Reshaping a minibinder for ATP synthase subunit delta

A phenylalanine sits among tyrosines on a helical face of ATP synthase subunit delta from Lactobacillus johnsonii, forming an oily patch with charged residues around its rim. This was the target site for a 67-residue minibinder. All structures and changes in binding described here came from computation, not measurement.

Target sequence: MALSREEIASRYSKALFAYAQDANSLDAVHEDMNVLLQVAKENPDMLRLLSDPIIRKNQKEEFLSSFSDKFSSETKNFLDFLLEYRRFESLTAIIEAFNTLYDEYKNIASGTAVSAIKLNEDELSRISQAYAKKYGFKELILTNKVDPSILGGIILKVGDRIIDGSIRTRLQQIREQLIENR

Starting binder: MKTLEELEAEVREFFSRALGPGVVSPKLIRLLAETVYDIDLEEERYAAGLSPEEVERRYRERLAARQ

The binder's first two helices covered that phenylalanine, target F81, while its second and third reached the target's N-terminal end. A script chose the replacements, making each mutant from the best design so far, called the template.

Predicted affinity following K27H, T35H and Y59E turned out far lower. In the template, K27 paired with target D22, T35 lay against target R11 and Y12, and Y59 also touched R11. The mutant had no reliable pose, so contacts could not explain the loss.

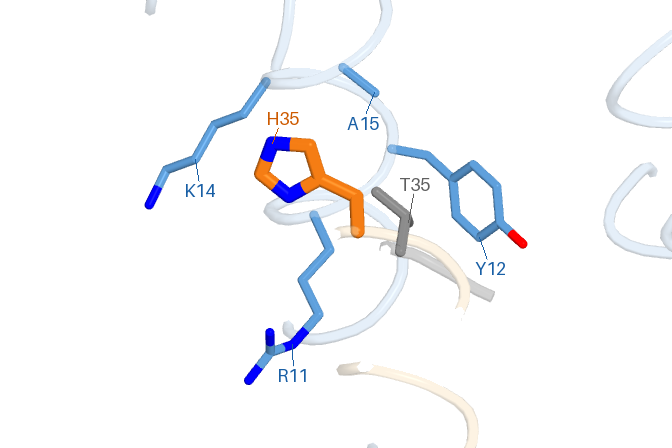
T35H beside target R11, Y12 and A15, with the old side chain gray, the new one orange and target residues blue. Only one of the repeated predictions is pictured each time, with dashes for its possible hydrogen bonds; the text goes by what most predictions agree on, which may be fewer bonds.

What L31I, T35M and V36L produced was essentially unaltered predicted binding. The longer methionine reached target A15 and F81, and the isoleucine settled against target A15 and A18, but binder E10 lost its hydrogen bond to target Y85. Gains and losses may have cancelled, and the template stayed.

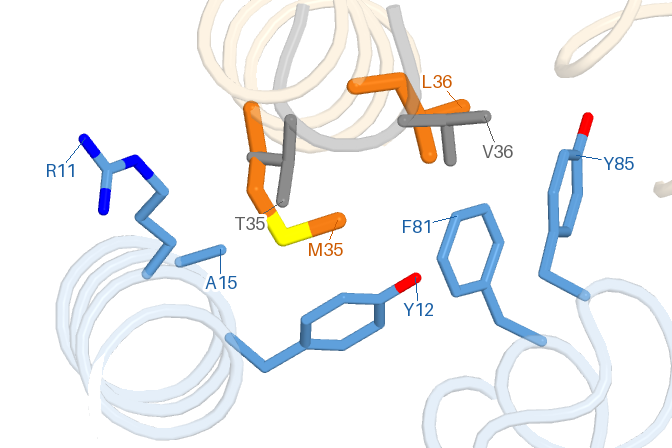
T35M and V36L with target R11, Y12, A15, F81 and Y85.

The L32W, I39Y and E42L mutant was predicted to bind about as strongly as the template, and was not kept. In a shifted pose, the tryptophan reached beyond target F81 to A15, Y19 and F78. The tyrosine traded target Y12 for R87, while the uncharged leucine gave up a salt bridge to target R11.

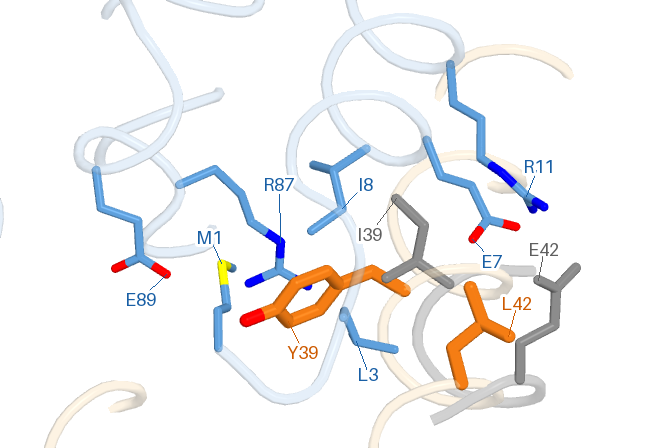
I39Y and E42L with target L3, E7, I8, R11 and R87.

The V24L, T35L and E42Q replacements reduced predicted affinity. Binder L24 found target Y19, and L35 kept the threonine's neighbours, but the pose shifted. Salt bridges from binder positions 27 and 42 to target D22 and R11 disappeared, perhaps costing more than the new packing returned.

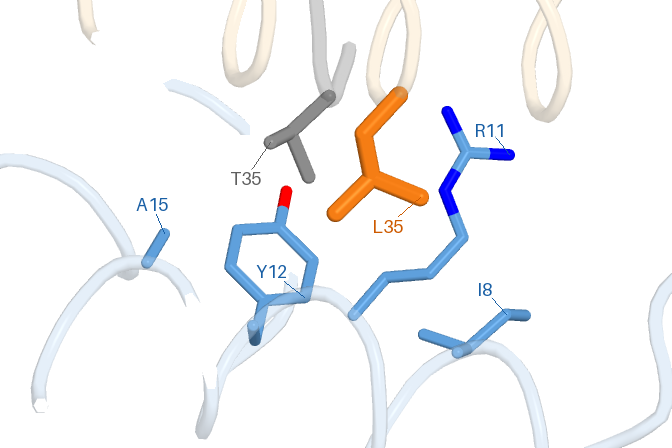
T35L with target I8, R11, Y12 and A15.

Under V11A, I39V and Y59R, the modelled interface became far weaker. Binder V11 had rested on target F81 and Y85, and binder I39 on target L3, I8 and Y12. Trimming both may have removed too much nonpolar surface, though no dependable pose emerged to show it.

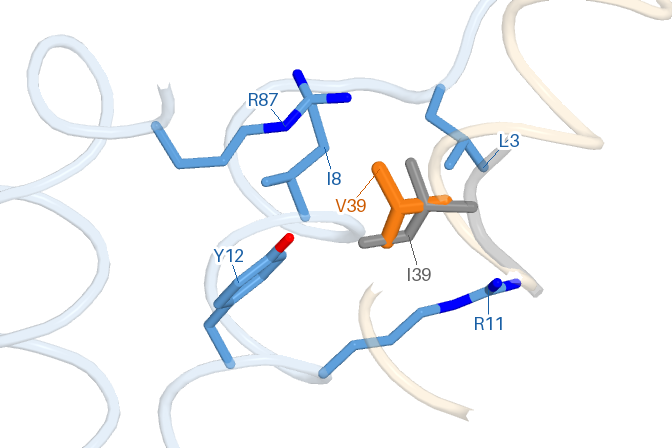
I39V with target L3, I8, R11 and Y12.

Computed affinity after F14Y, F15M and L32Y came out far lower. All three original side chains had touched target F81. Adding hydroxyls and removing a ring might have disturbed that oily cluster, but the mutant's placement was too uncertain to tell.

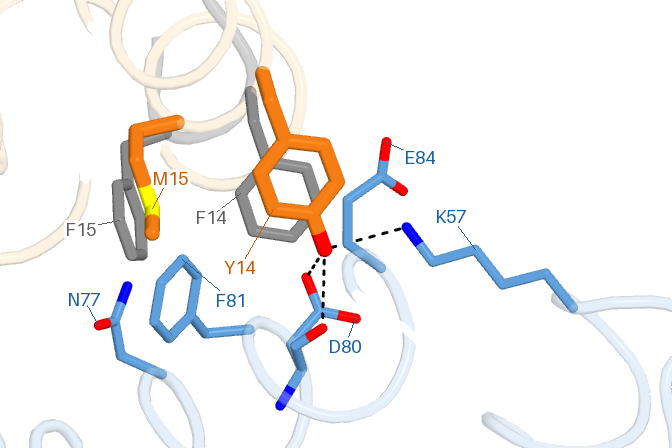
F14Y and F15M with target N77, D80, F81 and E84.

What F14R, L28G and Y59R produced was slightly tighter predicted binding. Binder R14 formed a salt bridge with target E84 in place of the ring's broader packing. The glycine lost hold of target Y19, and binder R59 had no lasting partner, which may have limited the gain. This mutant became the template.

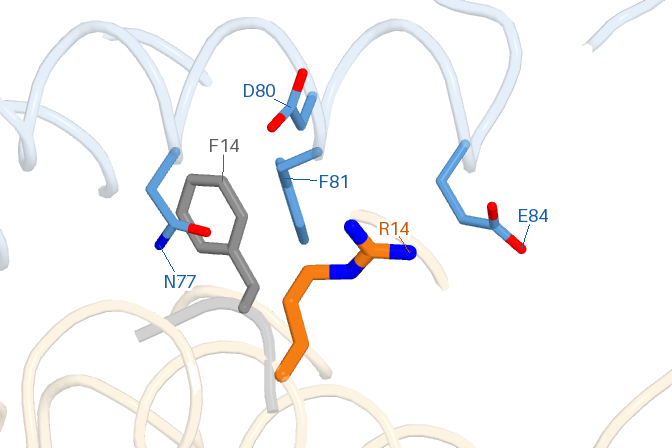
F14R with target D80, F81 and E84, the old binder laid onto the new pose.

The T35Y, V36Y and Y46I mutant was expected to bind far less strongly than the template. It moved to a different surface, with the new tyrosines near target N43, D45, R48 and D52, and the isoleucine making no stable contact. Two large rings probably did not fit where small side chains had met target Y12 and F81.

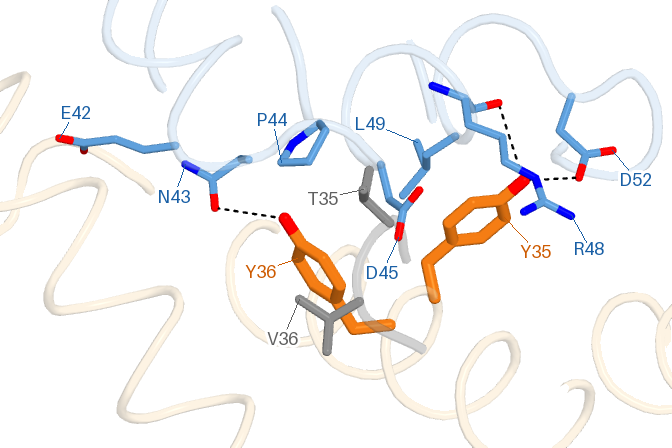
T35Y and V36Y with target N43, D45, R48 and D52, the old binder laid onto the new pose.

The E10Y, V11I and I39W replacements sharply reduced predicted affinity. They removed the glutamate that bonded to target Y85 and put a bulky ring where isoleucine had fitted among target L3, I8, R11 and Y12. Crowding was plausible, but there was no trustworthy pose to confirm it.

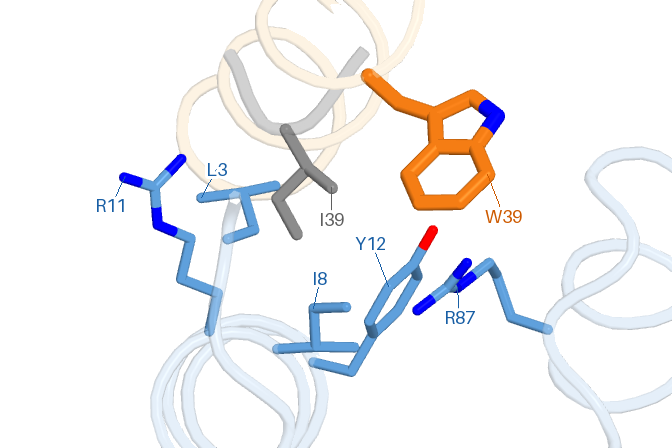
I39W with target L3, I8, R11 and Y12.

Under R14F, G28I and A48R, the modelled interface became stronger. The restored phenylalanine covered target D80, F81 and E84, and the isoleucine lay against target A18, Y19 and D22, where glycine had offered almost nothing. Binder K27 regained its salt bridge to target D22, while binder R48 had no regular partner. Fuller packing seemed the likely reason, and all three replacements were carried forward.

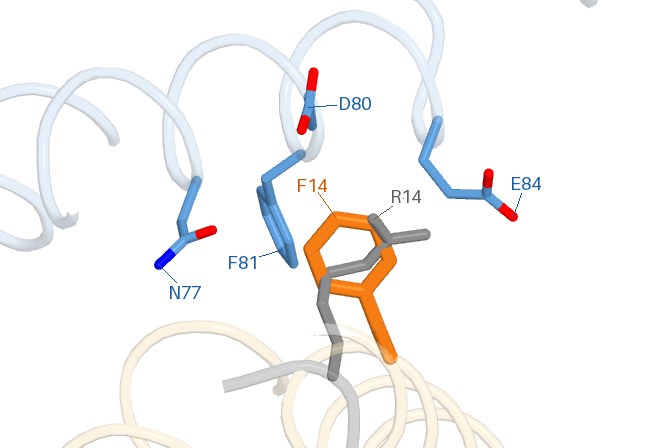
R14F with target N77, D80, F81 and E84.

Predicted affinity following I39V, L41Y and E42D turned out higher. The valine kept most of the isoleucine's contacts, and the tyrosine stayed off the interface. Binder D42 paired with target R11, and binder D40 with target R87, so shorter side chains may have let the acids approach these arginines. This became the template, showing that I39V, earlier part of a large loss, was acceptable in other company.

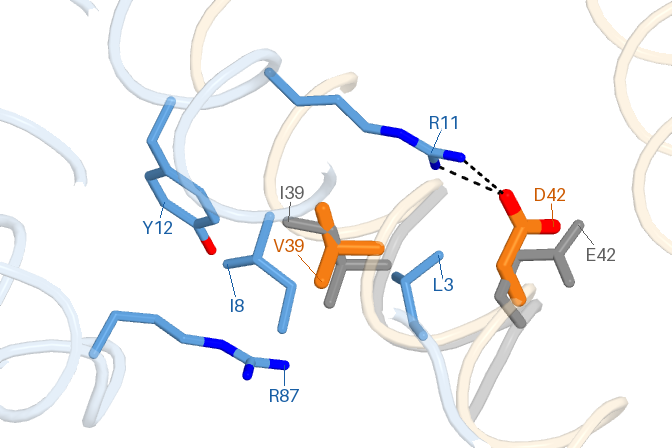
I39V and E42D with target L3, I8, R11, Y12 and R87.

What A18R, L32F and D40L produced was about the same predicted binding, leaving the template in place. The arginine bridged to target E61 and D80, and the phenylalanine spread across target A15, Y19, F78 and F81. The leucine, however, could not keep the salt bridge to target R87, possibly offsetting those gains.

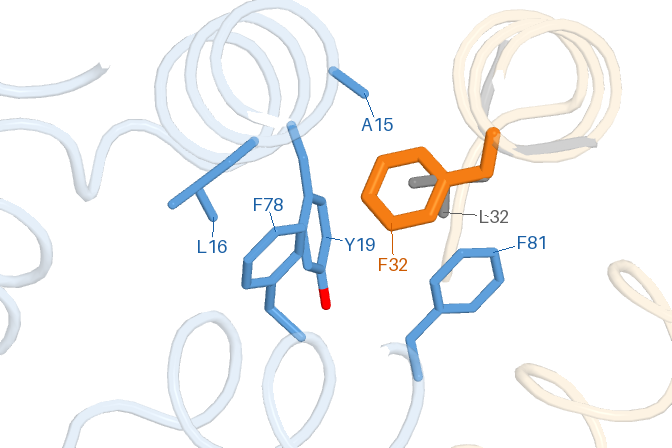
L32F with target A15, Y19, F78 and F81.

The F15N, V24Y and V39D mutant was predicted to bind far more weakly than the template. The asparagine lost the ring's contacts with target N77 and F81, although the tyrosine reached N77. The aspartate bonded to target Y12 and took over target R87 from binder D40. Placing a charge in a largely oily spot was probably costly.

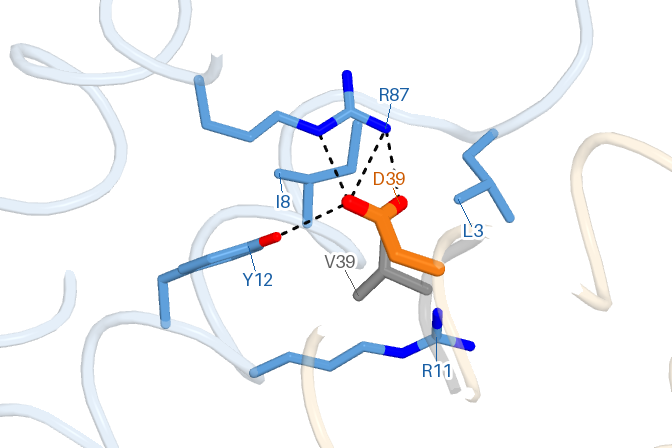
V39D with target L3, I8, Y12 and R87.

The S25K, V36N and R59E replacements greatly reduced computed affinity. Binder S25 had hydrogen-bonded to target D22, and binder V36 had sat against target F81 and Y85. A polar amide may have suited those rings poorly, but no credible pose was found.

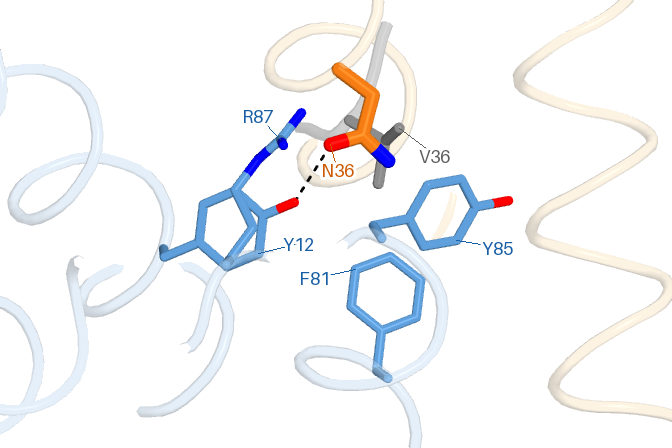
V36N with target Y12, F81, Y85 and R87.

Under I28L, L31W and R59E, the predicted interface became far weaker. Binder I28 and L31 had lined the target helix from A15 to D22, where tryptophan may have been too large. Glutamate might have been expected to relieve the repulsion between binder R59 and target R11, yet this mutant, like the earlier ones carrying E59, could not be placed reliably.

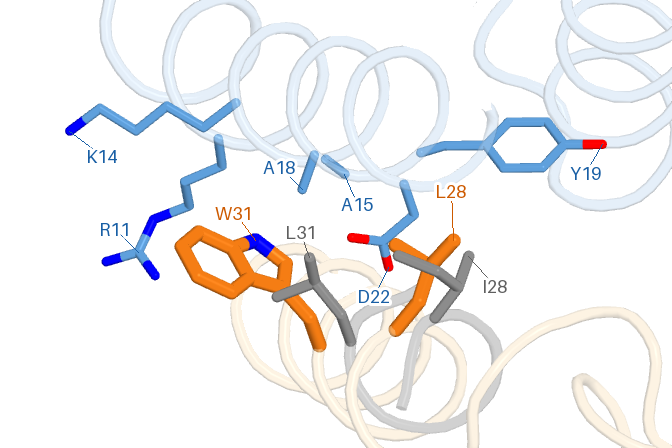
I28L and L31W with target A15, A18, Y19 and D22.

Predicted affinity after V11A, F14R and R48A came out roughly unchanged, and the template stayed. Binder A11 only grazed target Y85, but binder R14 hydrogen-bonded to that tyrosine and paired with target E84. These polar contacts may have made up for the lost packing.

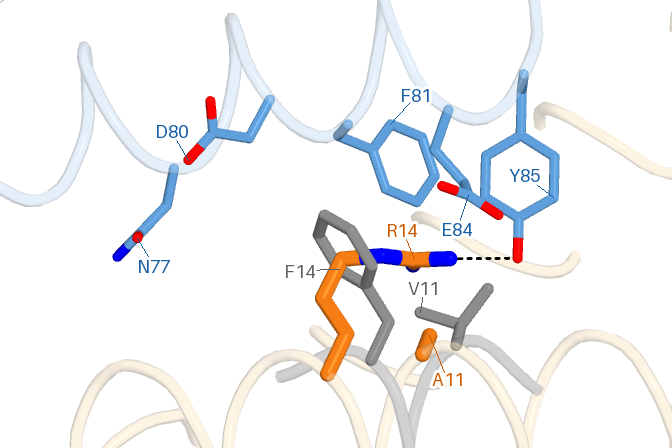
F14R and V11A with target D80, F81, E84 and Y85.

What T35L, D38E and R59Y produced was much weaker predicted binding. The glutamate gained a salt bridge to target R11, but the leucine lost target A15 and the tyrosine found no steady partner. Binder V39 also left target R11 and Y12, and binder D40 left target R87, suggesting that the helix no longer sat as closely.

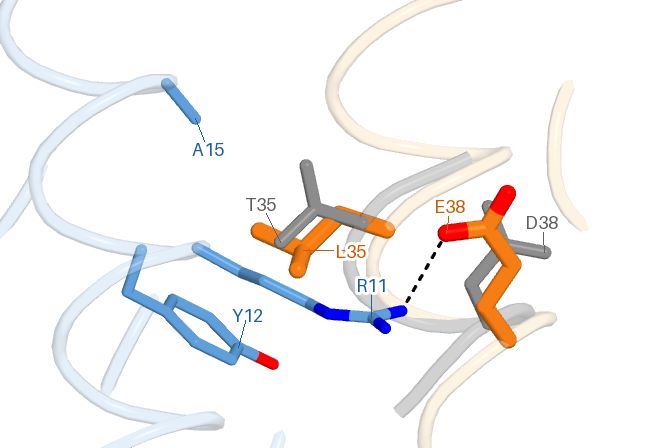
T35L and D38E with target R11, Y12 and A15.

The A18R, L32F and R45L mutant was predicted to bind more strongly than the template, and was kept. The arginine again paired with target E61 and D80, and the phenylalanine again met target A15, Y19, F78 and F81. Unlike the earlier mutant with this pair, it retained binder D40 and its bridge to target R87. That may explain the difference, although binder L45, which made no lasting contact, could have helped indirectly.

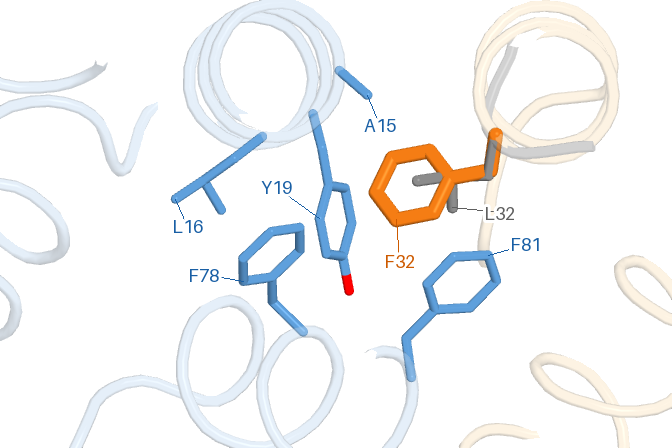
L32F with target A15, L16, Y19, F78 and F81.

That last mutant was the best design overall, with far better predicted binding than the start and a confidently modelled interface. It carried A18R, L28I, L32F, I39V, L41Y, E42D, R45L, A48R and Y59R.

Final binder: MKTLEELEAEVREFFSRRLGPGVVSPKIIRLFAETVYDVDYDEELYARGLSPEEVERRRRERLAARQ

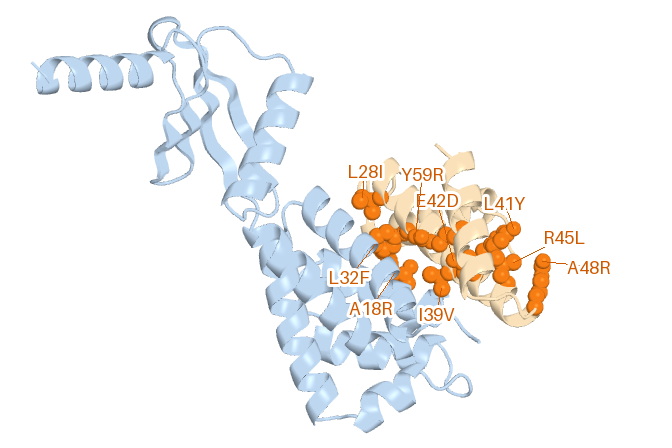
The whole final complex, with the target pale blue, the binder pale orange and side chains that differ from the start as orange spheres.

Because replacements always came in groups, the lessons for single positions remained inferences. The predictions favored a nonpolar centre: binder F32 between target Y19 and F81, binder I28 beside that tyrosine, and binder V11, F14 and V36 around that phenylalanine, with arginine a workable alternative at position 14. They favored compact side chains, binder T35 and V39, against target R11 and Y12, and binder Y46 along the target's N-terminus. At the rim they favored complementary charges, with binder R18 facing target E61 and D80, and binder D40 and D42 facing target R87 and R11.

The mutants with the poorest predictions suggested what to avoid in the binder: rings at 35 and 36, asparagine at 36, aspartate or tryptophan at 39, loss of F15, and glutamate at 59. Leucine at 35 also appeared only in mutants predicted to bind more weakly, whereas the more flexible methionine was tolerated.